Scientist: The target is a DUF4907 domain-containing protein from Flavobacterium, possibly just one domain of it: MTTTNINTNSFWNFFQKLFLGSKQLQIVALVLFTTLFIACNKQPNTTLASIKTPTGWGYTISHNDKIIIKQSIIPVIDKNVSFRSEKDALKVGQLVIEKLNNNLSPTITKNDLNLLSIQL

The starting binder is a nanobody: EVQLLESGGGEVQPGGSLRLSCAASGFTFSSYAMSWYRQAPGKQREWVSVIFSNGLTYYAESVKGRFTISRDNAKNTLYLQMSSLRAEDTAVYYCTSLPPNGVLSPDDGTYWGQGTLVTVKP

A model of the two together, with the target as the first chain:
Amino acid sequence: MTTTNINTNSFWNFFQKLFLGSKQLQIVALVLFTTLFIACNKQPNTTLASIKTPTGWGYTISHNDKIIIKQSIIPVIDKNVSFRSEKDALKVGQLVIEKLNNNLSPTITKNDLNLLSIQL
Amino acid sequence: EVQLLESGGGEVQPGGSLRLSCAASGFTFSSYAMSWYRQAPGKQREWVSVIFSNGLTYYAESVKGRFTISRDNAKNTLYLQMSSLRAEDTAVYYCTSLPPNGVLSPDDGTYWGQGTLVTVKP
Repeated sequence: MTTTNINTNSFWNFFQKLFLGSKQLQIVALVLFTTLFIACNKQPNTTLASIKTPTGWGYTISHNDKIIIKQSIIPVIDKNVSFRSEKDALKVGQLVIEKLNNNLSPTITKNDLNLLSIQL
Repeated sequence: EVQLLESGGGEVQPGGSLRLSCAASGFTFSSYAMSWYRQAPGKQREWVSVIFSNGLTYYAESVKGRFTISRDNAKNTLYLQMSSLRAEDTAVYYCTSLPPNGVLSPDDGTYWGQGTLVTVKP
């Protein structure tokens, strides 16, 4: 173990020993740090989830664990078919949440689908 | 048969208040999100507010803080309390319903009322 008499080097040596001297302590610190970030980054009580449908994918939007929107088909088109991918369904669901949070109509237009590059 | 019947419109002076009602029948009202839209003469129809089945509400920026949407599921009735009315609030107000497993699209409004006129005198 090497120590120095310089306050800045003493600080960095202590800091390095704390993080480099024990892998298990570093793992515990990382886990504690990430759990703090998870707790501090508490999401609004509005959540988006994908759903599988007979013809593809849809999404749900929930508030306080209660579904408020369930979208099982692609909006705007003349067909009753689901989104081709989970990714496309979640893109549209996220846009609905963003519209609501920005005081905009939650409706989806054909232009919205085009801008999100939704496969039809 | 689904019916939506708006009422409560009329003439008011700037700064005045009105309460709009929308009587609903022919569907399970408590399961639907409900919305208000308005259309001024010569303008496109504009979204005003939505209330979801769990009571969660959202408002257009132009009315936020002045309008309050509410619902009474026992009476199958949607309300819009309008306060601090301005000339630009003059429009025909429509209620509409959004089915619980529905399509959120401006072209897919399945059920619309005939509207009630609100006139805010200049």

How does it sit?

Colleague: Every structure and binding effect we discuss is computed, not measured. Numbering is sequential along each chain. In the binder's CDR2, Phe52 rests on target Ile68 and Ile69, Leu56 on target His63, and Tyr58 on target Leu100. Framework Trp47 lies against the target's Asn103 to Pro106 loop, while framework Glu61 and Lys64 hydrogen-bond to that asparagine. CDR3 reaches target Lys70, Pro75 and Thr107 to Thr109.

Scientist: One candidate has valine in place of Leu56, which touches target His63, and lysine in place of Leu104, whose backbone pairs with target Ile108. If built, would it bind better than the parent sequence?

Colleague: Probably not; they're predicted to be even, so neither edit stays. Val56 touches target His63 and Ile68, Lys104 hydrogen-bonds to the target backbone at Val76 and Asp78, and binder Gly102 gains a backbone bond with target Lys70. Gains and losses may cancel.

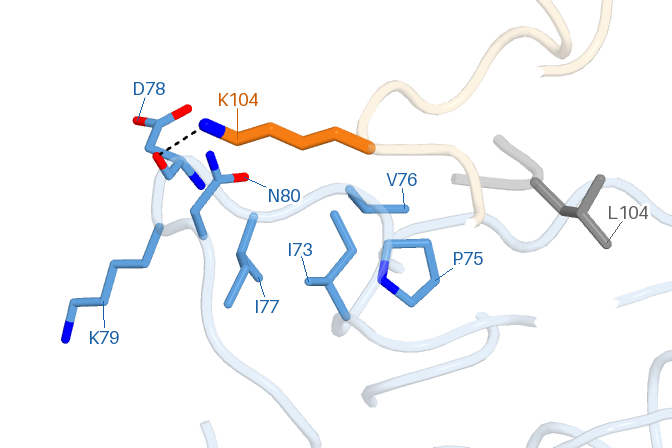
Lysine in place of Leu104 near target Val76 and Asp78, with the old side chain gray, the new one orange and target residues blue. The close-ups each come from a single predicted structure, whose polar contacts are dashed; the text follows the consensus of the predictions, so the two can differ.

Scientist: What affinity change is expected from methionine in place of Phe52, which rests on target Ile68 and Ile69?

Colleague: A large decrease, with no reliable placement of the binder. A flexible chain probably cannot replace a broad, rigid ring against those isoleucines.

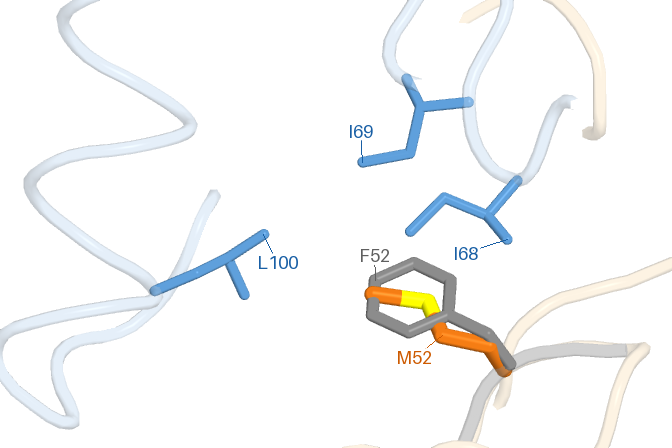
Methionine in place of Phe52, with target Ile68, Ile69 and Leu100.

Scientist: Take leucine in place of Asn54, which grazes target His63, Lys66 and Ile68, with serine in place of Leu56, which leans on that histidine. Is association less stable?

Colleague: Yes, it's predicted to be less stable, and the pose is uncertain. Serine may give up useful nonpolar contact, but either edit could be responsible.

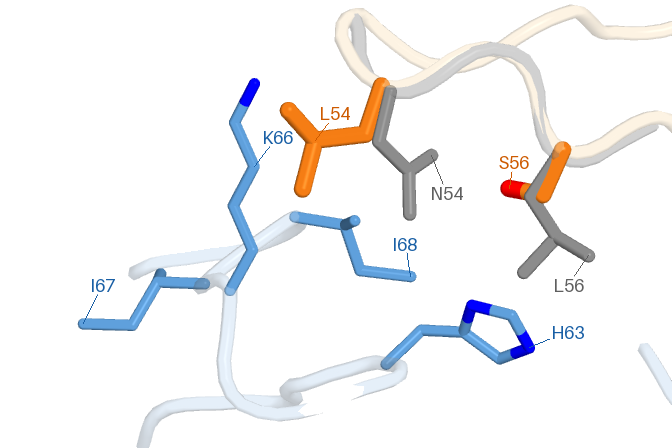
Leucine in place of Asn54 and serine in place of Leu56, overlaid on the earlier pose near target His63, Lys66 and Ile68.

Scientist: Suppose we put leucine in place of Tyr58, which sits on target Leu100, and tyrosine in place of Gly102, which brushes target Lys70 and Gln71. Would that beat the parent sequence?

Colleague: Probably not; predicted binding falls far short, and no dependable pose emerges. The lost ring could matter, or CDR3 may need glycine's smallness and flexibility.

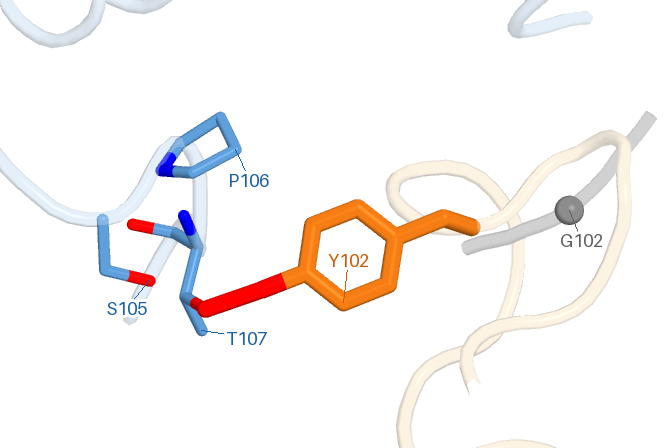
Tyrosine in place of Gly102, with target Ser105, Pro106 and Thr107.

Scientist: In CDR3, what affinity change is expected from tyrosine in place of both Leu98 and Gly109? Neither has a lasting target contact.

Colleague: An increase, so both edits enter the parent sequence. Tyr98 grazes target Thr107, Tyr109 brushes target Val76 and Ile77, and binder Gly102 gains a backbone bond with target Lys70. The rings may help settle the loop, though neither can be credited alone.

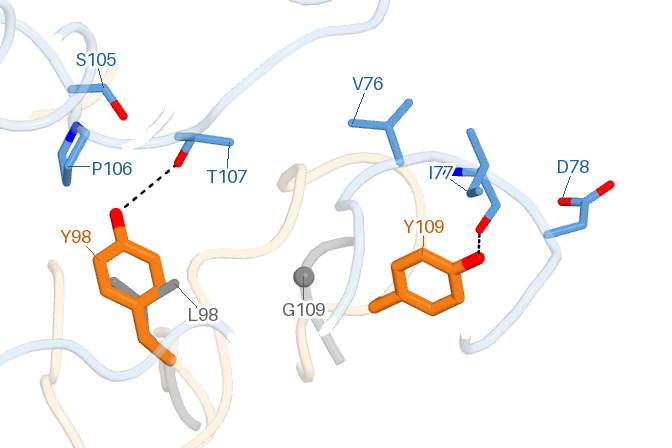
Tyrosines in place of Leu98 and Gly109, with target Val76, Ile77 and Thr107.

Scientist: Binder Val103 hydrogen-bonds through its backbone to target Gln71. Does isoleucine in its place destabilize association?

Colleague: No, computed stability is about the same, and valine stays. Isoleucine keeps that bond and adds contact with target Ile69, Pro106 and Thr107, but binder Asn54 loses a hydrogen bond to target His63, perhaps offsetting the gain.

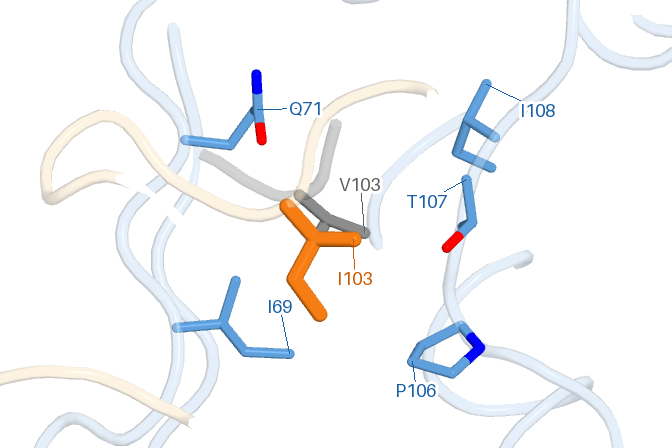
Isoleucine in place of Val103, with target Ile69, Gln71, Pro106 and Thr107.

Scientist: Would leucine in place of Tyr32, a CDR1 residue with no consistent target contact, outbind the parent sequence?

Colleague: Most likely, yes, by the prediction, and it is carried forward. Leucine makes no consistent contact either, so the contacts don't explain the gain.

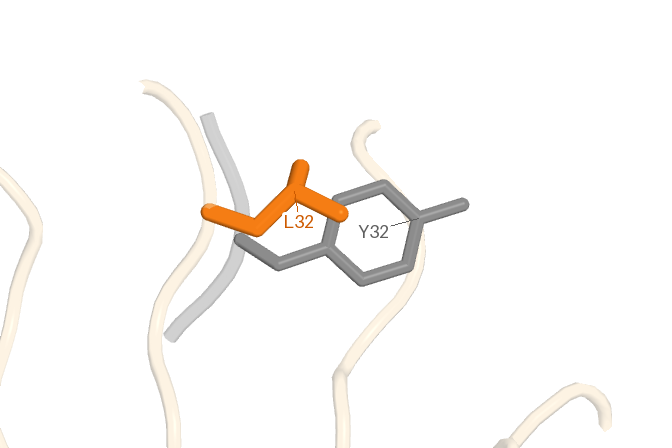
Leucine in place of Tyr32, with no target residue near enough to draw.

Scientist: With Leu32 in the binder, what affinity change is expected from isoleucine in place of Val103? Here valine touches target Ile69 and Pro106, and its backbone bonds to target Gln71.

Colleague: An increase, and Ile103 joins the parent sequence. Its partners are unchanged. The extra carbon may fill that nonpolar space better, but since the same edit is neutral alongside binder Tyr32, the benefit seems to depend on context.

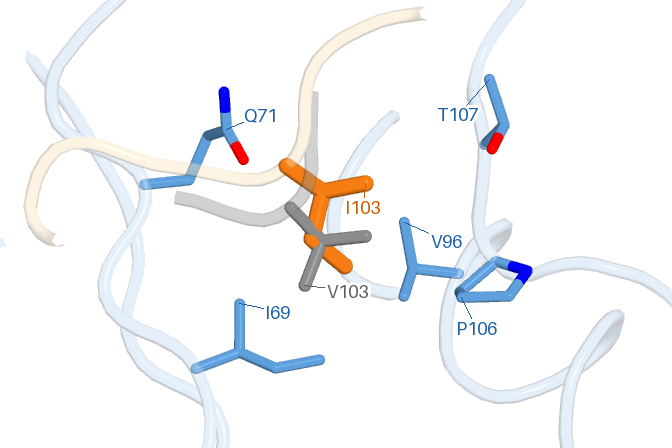
Isoleucine in place of Val103, with target Ile69, Gln71, Val96 and Pro106.

Scientist: Consider isoleucine in place of Phe52, now against target Ile68, Ile69 and Leu100, plus phenylalanine in place of Tyr58, also on that leucine. Does association become less stable?

Colleague: Yes, much less stable in the prediction, with no trustworthy pose. I suspect the missing ring at 52, given the methionine result, though this pair doesn't isolate it.

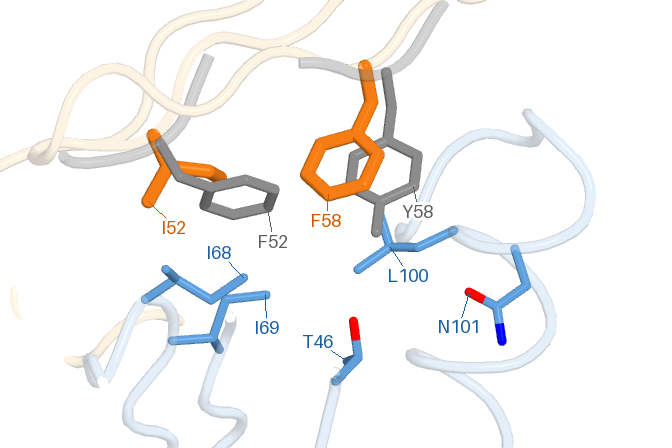
Isoleucine in place of Phe52 and phenylalanine in place of Tyr58, with target Ile68, Ile69 and Leu100.

Scientist: Would a candidate with glycine in place of Leu56, which lies against target His63, bind better?

Colleague: Probably not; it's predicted to fall far short. Gly56 has no lasting contact, and binder Phe52 loses target Leu100, although binder Glu61 gains a backbone bond with target Asn103. Removing the side chain probably uncovers the histidine and loosens CDR2.

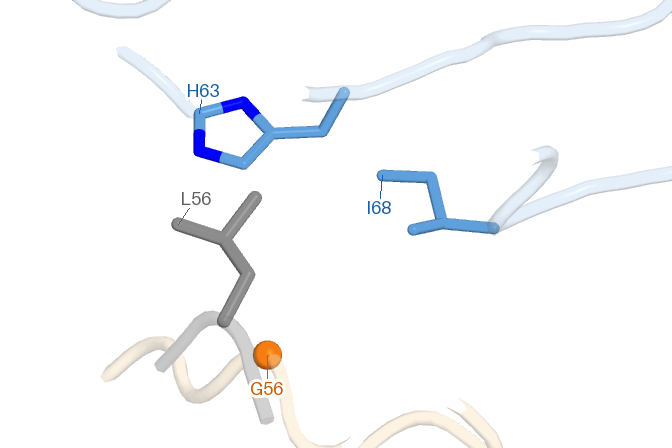
Glycine in place of Leu56, with target His63 and Ile68.

Scientist: Take methionine in place of Tyr98, which skims target Pro106, and valine in place of Ile103, which contacts target Ile69, Gln71 and Pro106. What's the expected affinity change?

Colleague: A decrease. Met98 has no regular partner, Val103 keeps only its bond to target Gln71, and binder Asn101 loses target Ile73. Binder Glu61 and Lys64 gain contacts with target Asn103, apparently too little to offset the reduced CDR3 packing.

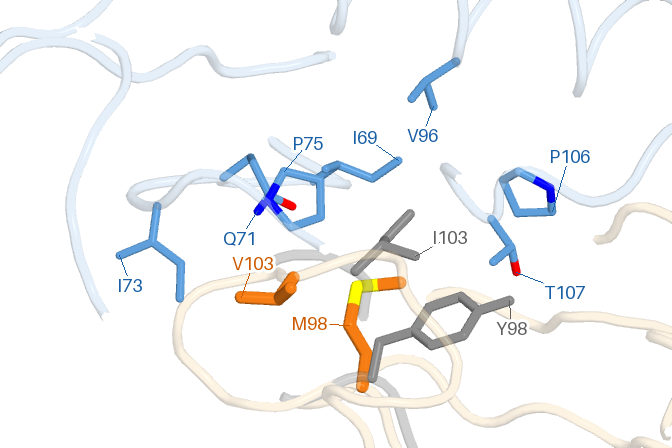
Methionine in place of Tyr98 and valine in place of Ile103, with target Ile69, Gln71, Ile73 and Pro106.

Scientist: Does phenylalanine in place of Tyr58, on target Leu100, destabilize association by itself?

Colleague: No, modelled stability is about the same, and tyrosine stays. Phenylalanine meets the same leucine, suggesting that the ring matters more than the hydroxyl here.

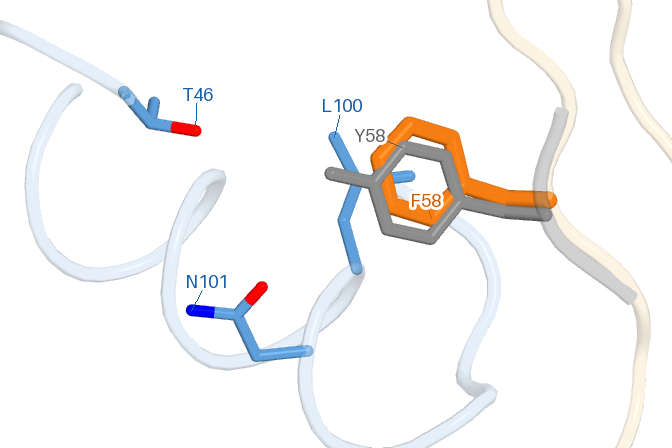
Phenylalanine in place of Tyr58, with target Thr46, Leu100 and Asn101.

Scientist: Binder Pro99 has no sustained target contact. Would asparagine in its place beat the parent sequence?

Colleague: Probably not; computed binding is far weaker. Asn99 finds no steady partner either. Binder Asn101 loses its backbone pairing with target Ser72 and its contact with target Ile73, and binder Ile103 leaves target Ile69, though binder Leu104 regains its bond with target Ile108. Proline's rigidity probably shapes CDR3.

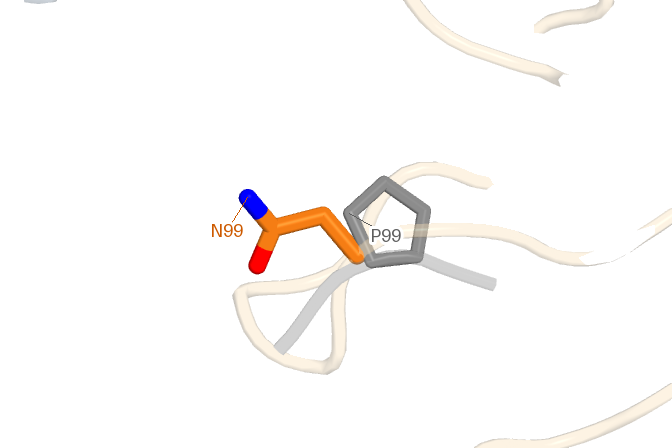
Asparagine in place of Pro99, with no target residue near enough to draw.

Scientist: What affinity change is expected from phenylalanine in place of Ala33, a CDR1 residue without a regular target partner?

Colleague: A decrease. The ring only grazes target Ile68. Binder Asn54 gains contact with target Lys66, while binder Asn101 loses target Ile73. The added bulk may displace neighbouring loops.

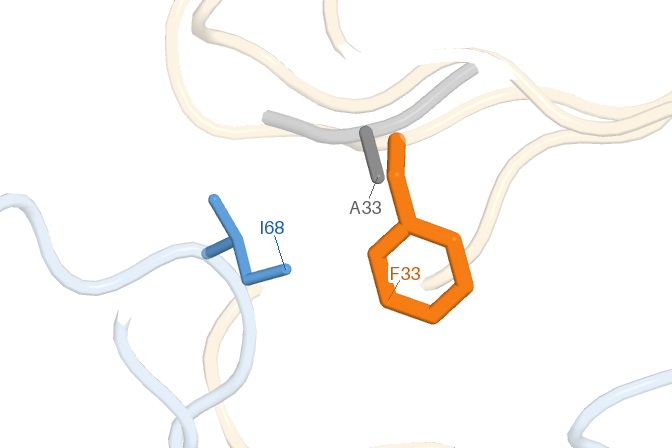
Phenylalanine in place of Ala33, with target Ile68.

Scientist: Does methionine in place of the binder's Ser105, which lightly touches target Thr107, make association less stable?

Colleague: Yes, it's predicted to be far less stable. Methionine touches that threonine just as lightly, but binder Asn101 loses a hydrogen bond to target Ser72 and contact with target Ile73, and binder Gly102 loses its bond with target Lys70. A long nonpolar chain may distort the loop.

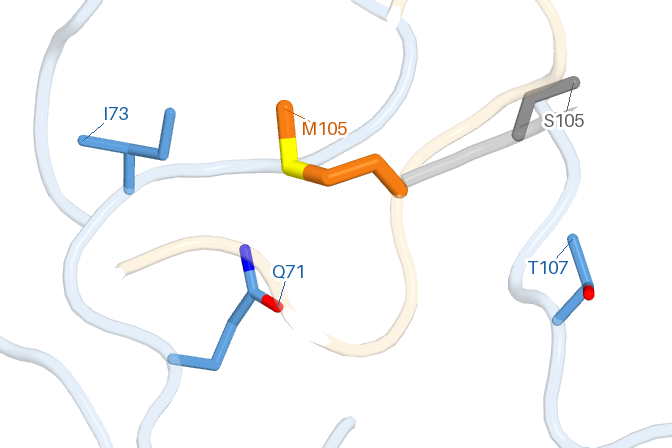
Methionine in place of Ser105, with target Gln71, Ile73 and Thr107.

Scientist: Suppose we combine phenylalanine in place of Ala33, which lacks a steady contact, with phenylalanine in place of Tyr58, on target Leu100. Would that bind better than the parent sequence?

Colleague: Probably not; it's predicted to fall far short. Phe33 grazes target Ile68 and Phe58 keeps its leucine, but binder Ile103 loses target Ile69 and Pro106. Dropping the hydroxyl, harmless alone, seems costly in this combination.

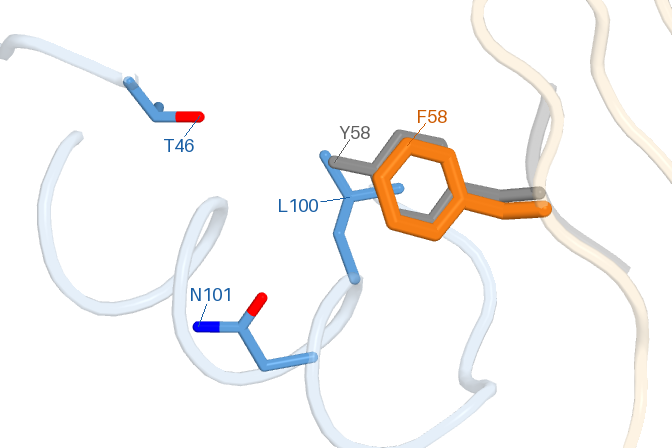
Phenylalanine in place of Tyr58, near target Thr46, Leu100 and Asn101.

Scientist: What affinity change is expected from leucine in place of Phe52, which covers target Ile68, Ile69 and Leu100?

Colleague: A large decrease, and the binder cannot be placed with confidence. As with methionine and isoleucine, being nonpolar seems insufficient without the ring's shape.

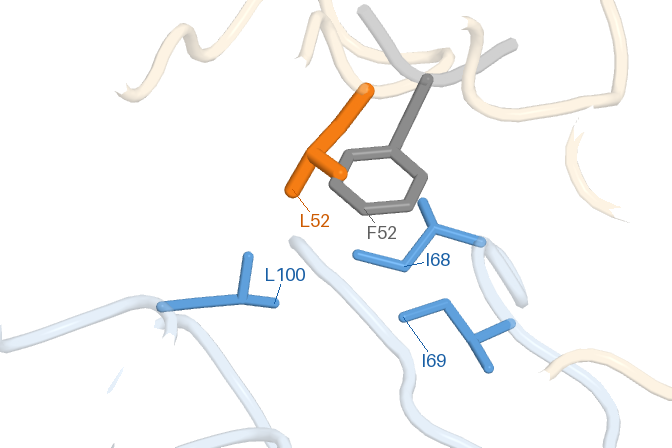
Leucine in place of Phe52, with target Ile68, Ile69 and Leu100.

Scientist: Which design is best overall?

Colleague: The one with leucine in place of Tyr32, tyrosines in place of Leu98 and Gly109, and isoleucine in place of Val103: EVQLLESGGGEVQPGGSLRLSCAASGFTFSSLAMSWYRQAPGKQREWVSVIFSNGLTYYAESVKGRFTISRDNAKNTLYLQMSSLRAEDTAVYYCTSYPPNGILSPDDYTYWGQGTLVTVKP

It is predicted to bind far better than the start, with moderate confidence in the modelled interface.

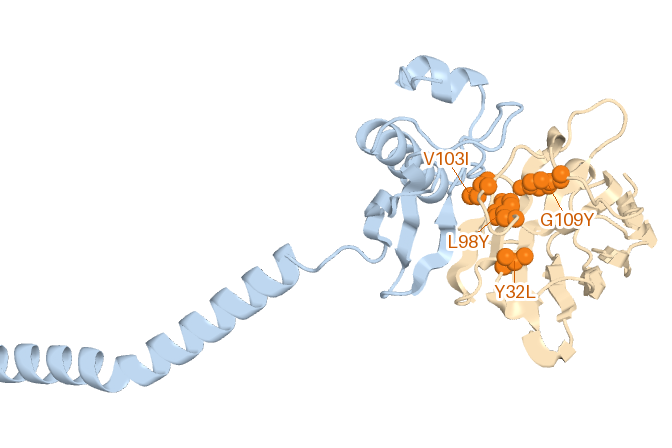
The final complex, with the target pale blue, the binder pale orange and the changed side chains as orange spheres.

Scientist: So what does this target want from a binder?

Colleague: In CDR2, the predictions favor phenylalanine at 52 over target Ile68, Ile69 and Leu100, a nonpolar side chain at 56 against target His63, and an aromatic ring at 58, most safely tyrosine. Framework Trp47 and Glu61 meet the target's Asn103 to Pro106 loop, though no edit tests them.

In CDR3, they favor isoleucine at 103 against target Ile69 and Pro106, alongside Leu32 in CDR1, and the tyrosine pair at 98 and 109. Binder Asn101 and Gly102 should keep their backbone bonds to target Ser72 and Lys70, an arrangement that binder Pro99 and Ser105 appear to support. They argue against losing the ring at 52, putting glycine at 56, removing the proline at 99, or adding bulk at 33, 105 and possibly 102.